Side-chain swaps in a minibinder against a MADF domain-containing protein

Target, a MADF domain-containing protein from Ditrysia (possibly a single domain): MSRWGDEKTLKFVNLYRNHECLWNPRIPQYKNNVDRNNAYQDLLTNMEDPSLTVKIIKTKIKNLRSVYHTELKKVENSKRSGSGAATVYKPSAAWFHEMNSFLGDTSEYRETTSTEMVSFSF

Starting minibinder, 80 residues: SREFEIRLLRVRIATAKKQLKNTEATLVKVTAKLKAAKGAGDKEAAIQNKQGVDQRKRNIKTIIRNLKLSIAELEAKLAQ

Modelled complex:
Amino acid sequence: MSRWGDEKTLKFVNLYRNHECLWNPRIPQYKNNVDRNNAYQDLLTNMEDPSLTVKIIKTKIKNLRSVYHTELKKVENSKRSGSGAATVYKPSAAWFHEMNSFLGDTSEYRETTSTEMVSFSF
Amino acid sequence: SREFEIRLLRVRIATAKKQLKNTEATLVKVTAKLKAAKGAGDKEAAIQNKQGVDQRKRNIKTIIRNLKLSIAELEAKLAQ
């Protein structure tokens, strides 16, 4: 189920970002099941993978958000290293940086991370 | 760099354009389903579905417009 390569995962994240009702709890559409179901169908259609179902898409979103938050914690923990010589952890996957571009909560962190990731990701 | 930012924005435009094309195809299908719907419950469900697809089409068009504006701004800065 979750053995997508980086390219396929990035494709999914690029589609997912355009469905704000699936990730932004501050908009009314977040609680709208018609809008959410339409977004899942769009993801299914545009992934062009006949093995996918809406259930698999929901599970992938949950797993990607979990991995995203784990990677974000590694970045935050690496900034607090007491060794003085530690290099700040930089996630290597393009999908992480793309996901952070819309899931980041602070403008200072989001701006710094997005600029740095664009330089490294491609 | 501004060059990498433009490249990322172009990938996002390509993605959104594909989503728009597929949304337009879906709109044709859900419109036909609404026209064929029988019974008040089926009609109400089809109306709500079409409204959601219409709103997705509008949202995607706005996303594309804003991405194009962002690219134009970055390209102007590169020309300086």
């Amino acid at each position: 189920m979750s053995r997508w390569g980086d390219e396929k995962t990035l494709k999914f994240v690029n589609l997912y970002r355009n469905h704000e009702c699936l990730w932004n709890p501050r908009i009314p559409q977040y609680k709208n099941n018609v809008d959410r179901n339409n977004a899942y169908q769009d993801l299914l259609t545009n992934m062009e993978d006949p093995s996918l179902t809406v259930k698999i898409i929901k599970t992938k979103i949950k797993n990607l958000r979990s991995v995203y938050h784990t990677e974000l914690k590694k970045v935050e923990n690496s900034k607090r290293s007491g060794s003085g010589a530690a290099t700040v952890y930089k996630p290597s996957a393009a999908w992480f940086h793309e996901m952070n571009s819309f899931l980041g909560d602070t403008s200072e962190y989001r701006e710094t991370t997005s600029t740095e990731m664009v330089s490294f990701s491609f | 760099s501004r060059e990498f930012e433009i490249r990322l924005l172009r990938v996002r435009i390509a993605t959104a354009k594909k989503q728009l094309k597929n949304t337009e195809a879906t709109l044709v299908k859900v419109t036909a389903k609404l026209k064929a719907a029988k019974g008040a419950g089926d009609k109400e469900a089809a109306i709500q579905n079409k409204q959601g697809v219409d709103q997705r089409k509008r949202n995607i068009k706005t996303i594309i417009r804003n991405l194009k504006l962002s690219i134009a701004e970055l390209e102007a800065k590169l020309a300086q």

The site is a mostly helical, largely polar surface, met by two binder helices. On helix 1, R12 reaches target E98, T15 rests on target N14 and L15, Q19 hydrogen-bonds to target N18, H19 and D42, and N22 bonds to target N46. On helix 2, R56 lies against target H19, N38 and D42, and I63 against target N18. All structures and outcomes come from computation, and none is confirmed by experiment.

1. R12->A/A16->M, both on helix 1, gives much lower predicted affinity, so the starting design stays. R12 forms a salt bridge with target E98 and a hydrogen bond to target S101, despite lying against the like-charged target R17. A16 only grazes target N18. The variant cannot be placed reliably, and either the lost arginine or the added bulk at 16 could be responsible.

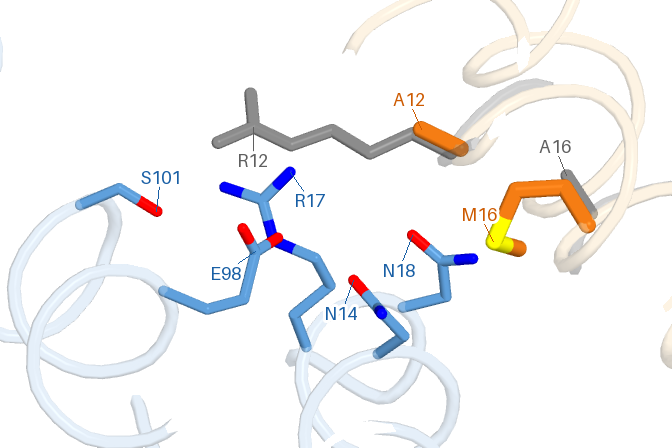
R12->A/A16->M laid onto the earlier pose near target N14, R17, N18, E98 and S101, with old side chains gray, new ones orange and target residues blue. Only one of the repeated predictions is pictured each time, with dashes for its possible hydrogen bonds; the text goes by what most predictions agree on, which may be fewer bonds.

2. E5->Q/T15->I/Q55->Y is expected to be a much weaker binder and is dropped. The pose changes. On helix 2, Y55 hydrogen-bonds to target H19 and lies against target D35, N38 and A39, where glutamine has no lasting contact. Position 15, however, loses target N14 and L15. Position 5 stays off the interface.

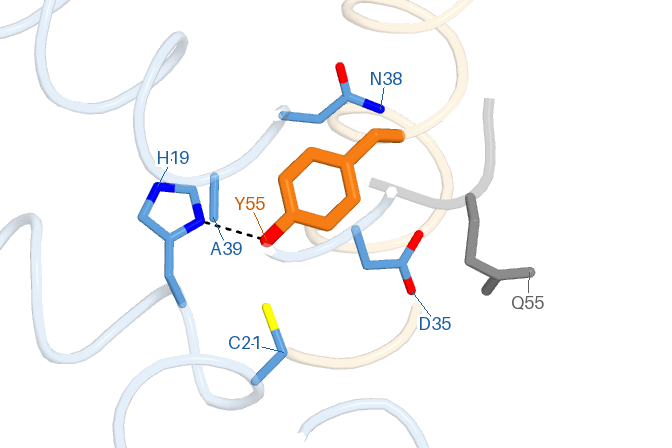
Q55->Y with target H19, C21, D35, N38 and A39.

3. With R7->Y/A16->S/G52->T, predicted binding is greatly improved, and this becomes the best design so far. The small hydroxyl side chain of S16 turns a glancing contact with target N18 into a hydrogen bond. On helix 2, T52 packs against target N38, which glycine hardly reaches. Y7 only brushes target L10, but nearby on helix 1, F4 gains target A94 and H97, and V11 gains target L10. No single swap can take the credit.

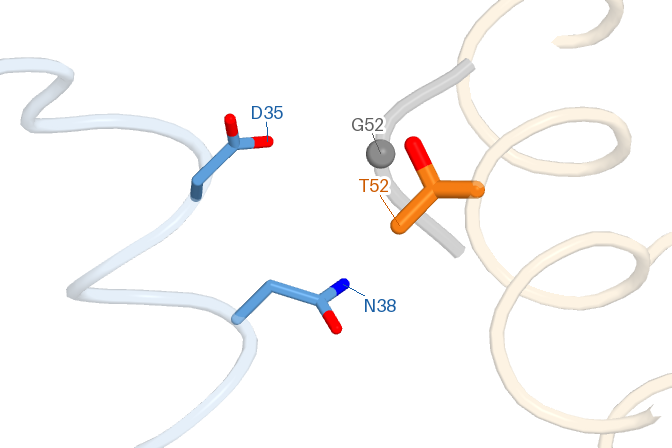
G52->T with target D35 and N38.

4. T15->I/Q48->F/Q55->Y is predicted to be harmful and is not kept. I15 retains threonine's partners and adds target K11, while F48 and Y55 on helix 2 find no steady partner. The cost may lie elsewhere on that helix, where T52, R56 and I63 lose their packing against target N38, D42 and N18, respectively.

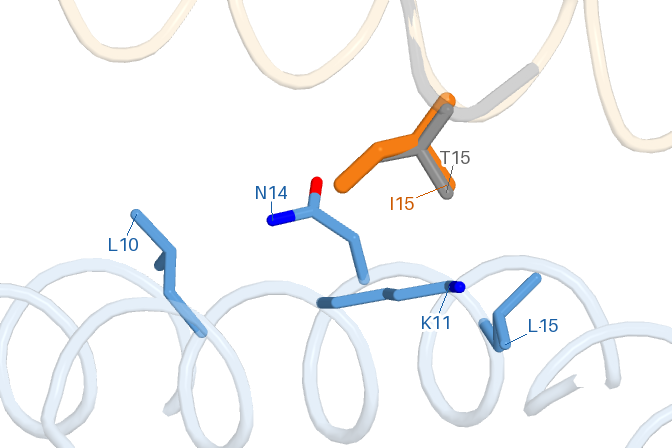
T15->I with target L10, K11, N14 and L15.

5. Predicted affinity is much lower for T15->I/Q55->Y, which is also dropped. As in variant 2, Y55 settles against target H19 and its neighbours while position 15 leaves target N14 and L15. Binder R12 also stops packing against target E98. The repeat suggests that I15 and Y55 are hard to seat together.

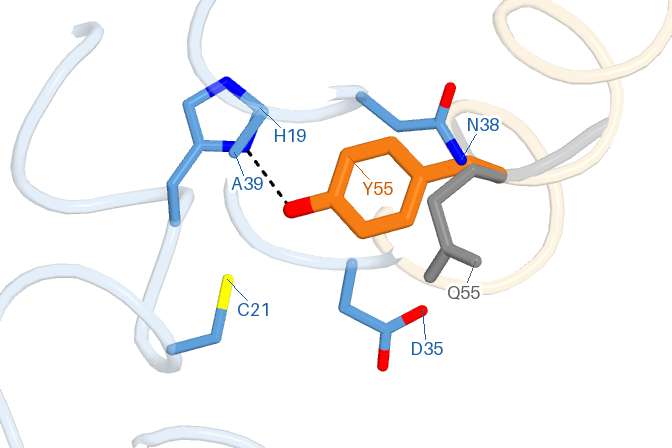
Q55->Y with target H19, C21, D35, N38 and A39, the old binder laid onto the new pose.

6. V11->T/E24->K sharply reduces predicted binding and is discarded. T11 still touches target L10, though a hydroxyl probably suits that leucine less than valine's methyl does. Position 24, on helix 1, has no steady contact either way. Binder T52 loses target N38, binder R56 loses its salt bridge to target D42, and binder K18 approaches the like-charged target K11.

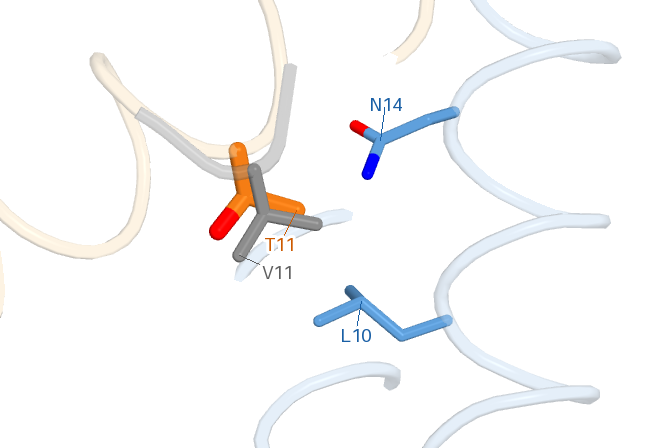
V11->T with target L10 and N14.

7. V11->Q/R12->K/T52->A is expected to be a far weaker binder and is set aside. No reliable pose emerges, so only the old contacts offer clues. The swaps put a polar group beside target L10, shorten the side chain paired with target E98 and trim the one against target N38. Any of these could contribute.

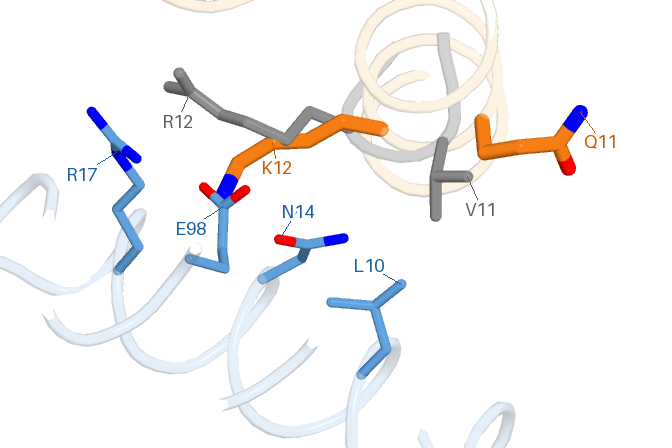
V11->Q/R12->K laid onto the earlier pose, with target L10, N14, R17 and E98.

8. T15->I/Q48->F leaves predicted binding about unchanged, and variant 3 remains the best design so far. I15 holds target N14 and L15 and adds target K11, while F48 reaches target V34, which glutamine does not. The extra hydrophobic contact brings no clear gain, but I15 appears tolerable without Y55.

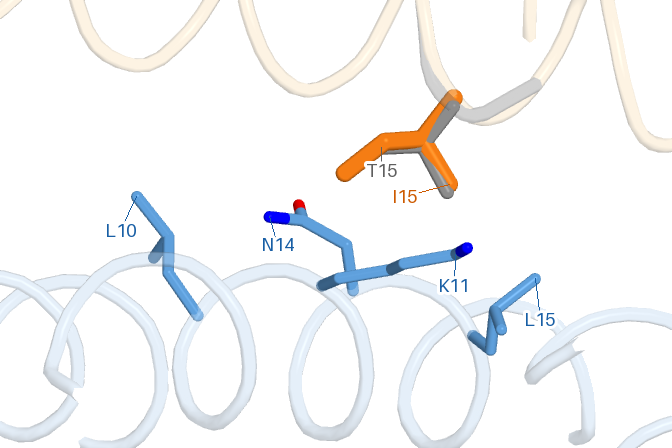
T15->I with target L10, K11, N14 and L15.

9. E24->K/Q55->Y is predicted to be helpful, and both swaps are carried forward. Where Q55 has no steady partner, the tyrosine hydrogen-bonds to target H19 and spreads across target H19, C21, D35, N38 and A39. Binder Y7 and L8 also gain packing against target L10 and A94, respectively, though binder R12 and R56 lose some. K24 stays off the interface, so Y55, this time alongside T15, is the likelier cause.

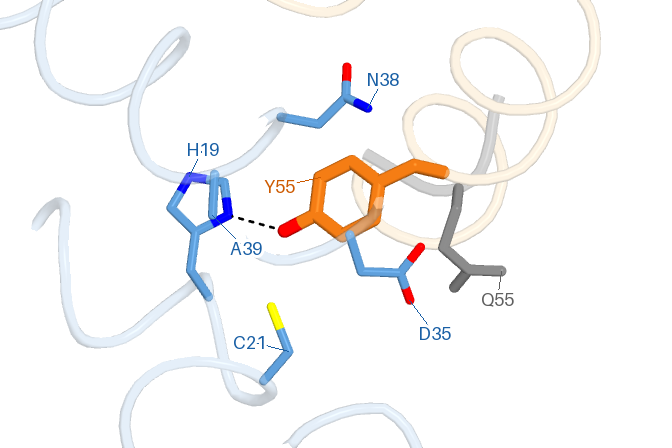
Q55->Y with target H19, C21, D35, N38 and A39, the old binder laid onto the new pose.

10. Y7->M/N22->H/I63->T is predicted to be harmless, but offers no gain and is not kept. M7 gives up target L10. H22 preserves asparagine's hydrogen bond to target N46 and also touches target E48, and T63 meets target N18 as isoleucine does. These positions seem to allow some variety.

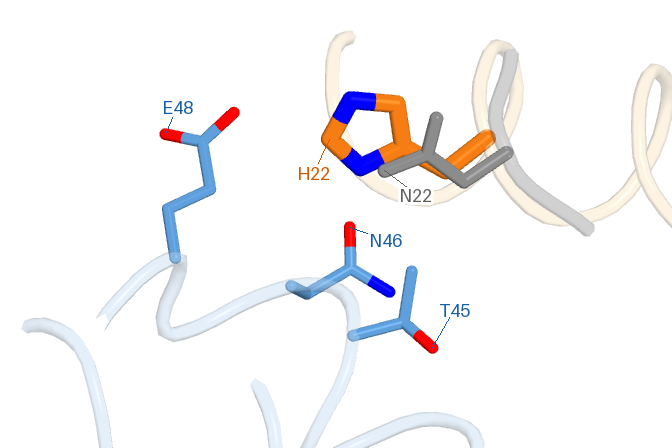
N22->H with target T45, N46 and E48.

11. For F4->M/S16->W/Y55->Q, predicted affinity is far lower, so variant 9 stands. M4 nearly loses the patch at target A94 and H97, W16 trades the hydrogen bond to target N18 for bulky packing, and Q55 keeps none of tyrosine's contacts. The pose shifts, and binder Q19 loses its bonds to target H19 and the target L15 backbone. All three swaps are plausible causes.

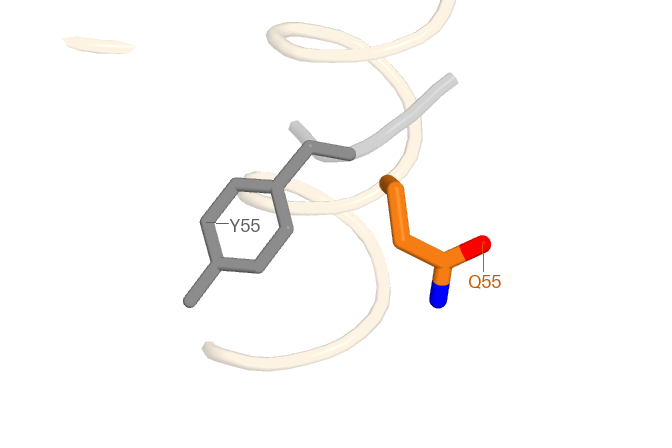
Y55->Q, the old binder laid onto the new pose, with no target residue near enough to draw.

12. T52->G/E73->Q is predicted to be very harmful and is dropped. Without a side chain, position 52 leaves target N38 and only skims target D35. Position 73, on helix 2, remains out of contact. The binder shifts, separating its Y55 from target H19 and its Q51 from target V34, so T52 may help steady helix 2.

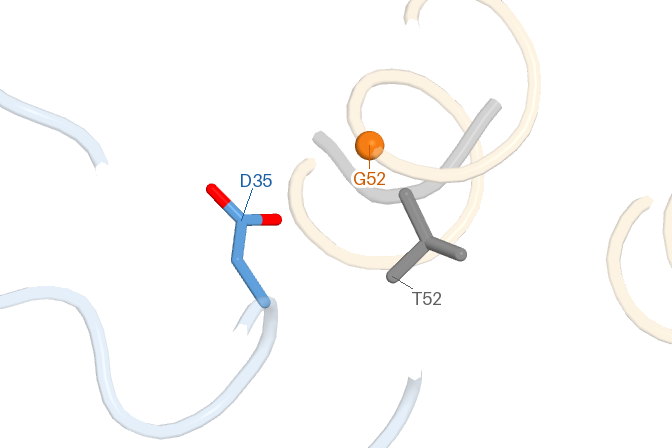
T52->G with target D35, the old binder laid onto the new pose.

13. Predicted binding is essentially unchanged by Q48->A/T52->G/L78->E, and the best design so far stays. Positions 48 and 78 on helix 2 have no steady contact before or after. G52 hardly reaches target N38, but binder R56 now packs against and hydrogen-bonds to that residue, while binder Q19 loses its bonds to target H19 and D42. R56 may compensate for the missing threonine, though the contacts do not explain why it does so here and not in variant 12.

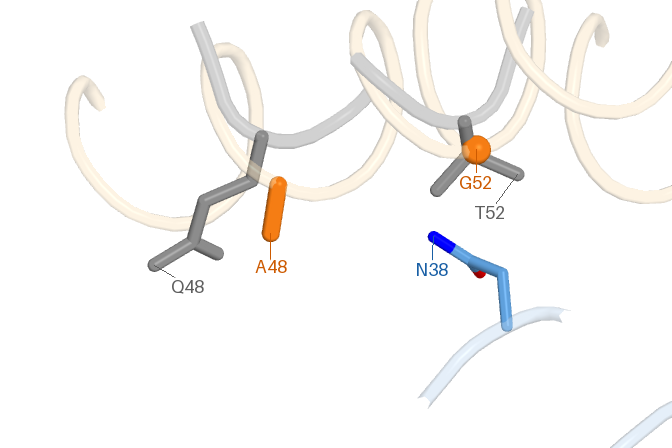
Q48->A/T52->G with target N38.

14. R12->F/K18->I/Y55->L has about the same predicted affinity and is not adopted. F12 lies against target N14, R17 and N18, losing the salt bridge to target E98 but also the repulsion from target R17. I18, on helix 1, gives up a salt bridge to target E48. L55 loses the bond to target H19 but covers target V34, D35 and N38. Hydrophobic packing may offset the lost polar contacts.

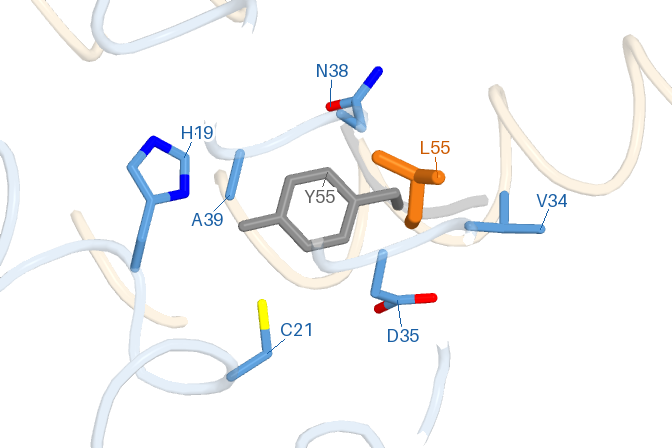
Y55->L with target H19, C21, V34, D35, N38 and A39.

15. T15->V/S16->Q/T52->R is expected to be a much weaker binder and is discarded. V15 leaves target N14 and L15, Q16 loses serine's bond to target N18, and the long R52 meets target Q41 instead of N38. The pose shifts, and binder F4 and Y7 lose their packing. Larger residues at 16 and 52 may not fit, although the lost hydroxyl at 15 could also matter.

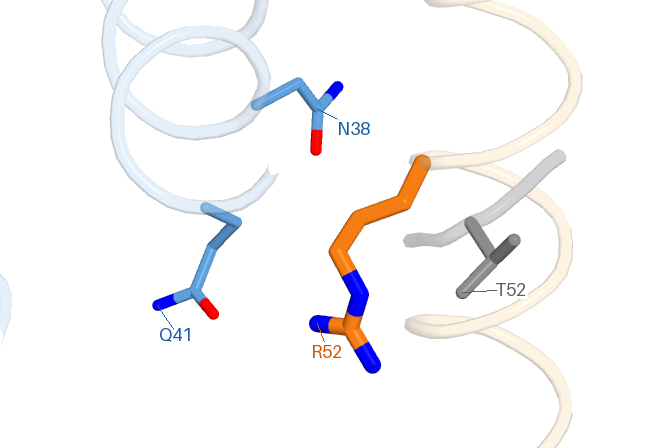
T52->R with target N38 and Q41, the old binder laid onto the new pose.

16. With N59->R/R65->H, both on helix 2, predicted binding is reduced, and neither swap is kept. R59 retains asparagine's bond to the backbone of target N18 and adds packing against target H19, while binder Y55 loses target C21. Position 65 has no steady contact either way. Arginine may crowd the tyrosine's patch.

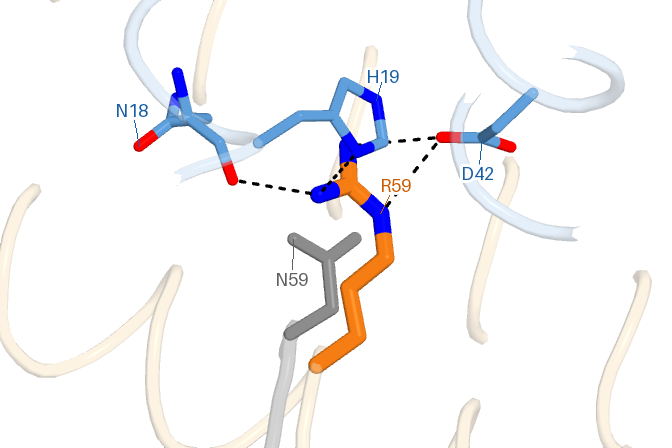
N59->R with target N18, H19 and D42.

The best design overall is variant 9, which carries R7->Y/A16->S/E24->K/G52->T/Q55->Y and has much higher predicted affinity than the start.

Final sequence: SREFEIYLLRVRIATSKKQLKNTKATLVKVTAKLKAAKGAGDKEAAIQNKQTVDYRKRNIKTIIRNLKLSIAELEAKLAQ

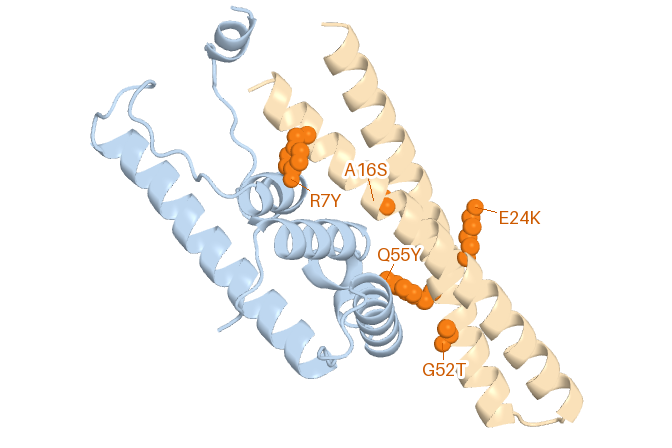
The final complex, with the target pale blue, the binder pale orange and side chains that differ from the start as orange spheres.

The predictions favor a binder that seats both helices around target N18 and H19. On helix 1, that means hydrophobic residues at 4, 8 and 11 for target L10, A94 and H97, and small hydroxyl residues at 15 and 16 for target N14, L15 and N18. Binder Q19, never swapped, supplies a central set of hydrogen bonds. Position 12 appears to need a large side chain, either arginine or, in one combination, phenylalanine. On helix 2, the predictions favor threonine at 52 against target N38 and tyrosine at 55 beside target H19, with leucine tolerated in that same combination. Binder R56 and R58, also untested, pair with target D42 and D35. Binder positions 7, 22, 48 and 63 look more permissive.

The clearest thing to avoid in the binder is I15 together with Y55. Large residues at 16, polar ones at 11, alanine or lysine at 12, and arginine at 52 or 59 also accompany lower predicted affinity, and glycine at 52 gives mixed results. Each of these is seen only alongside other swaps, so its individual effect remains an inference.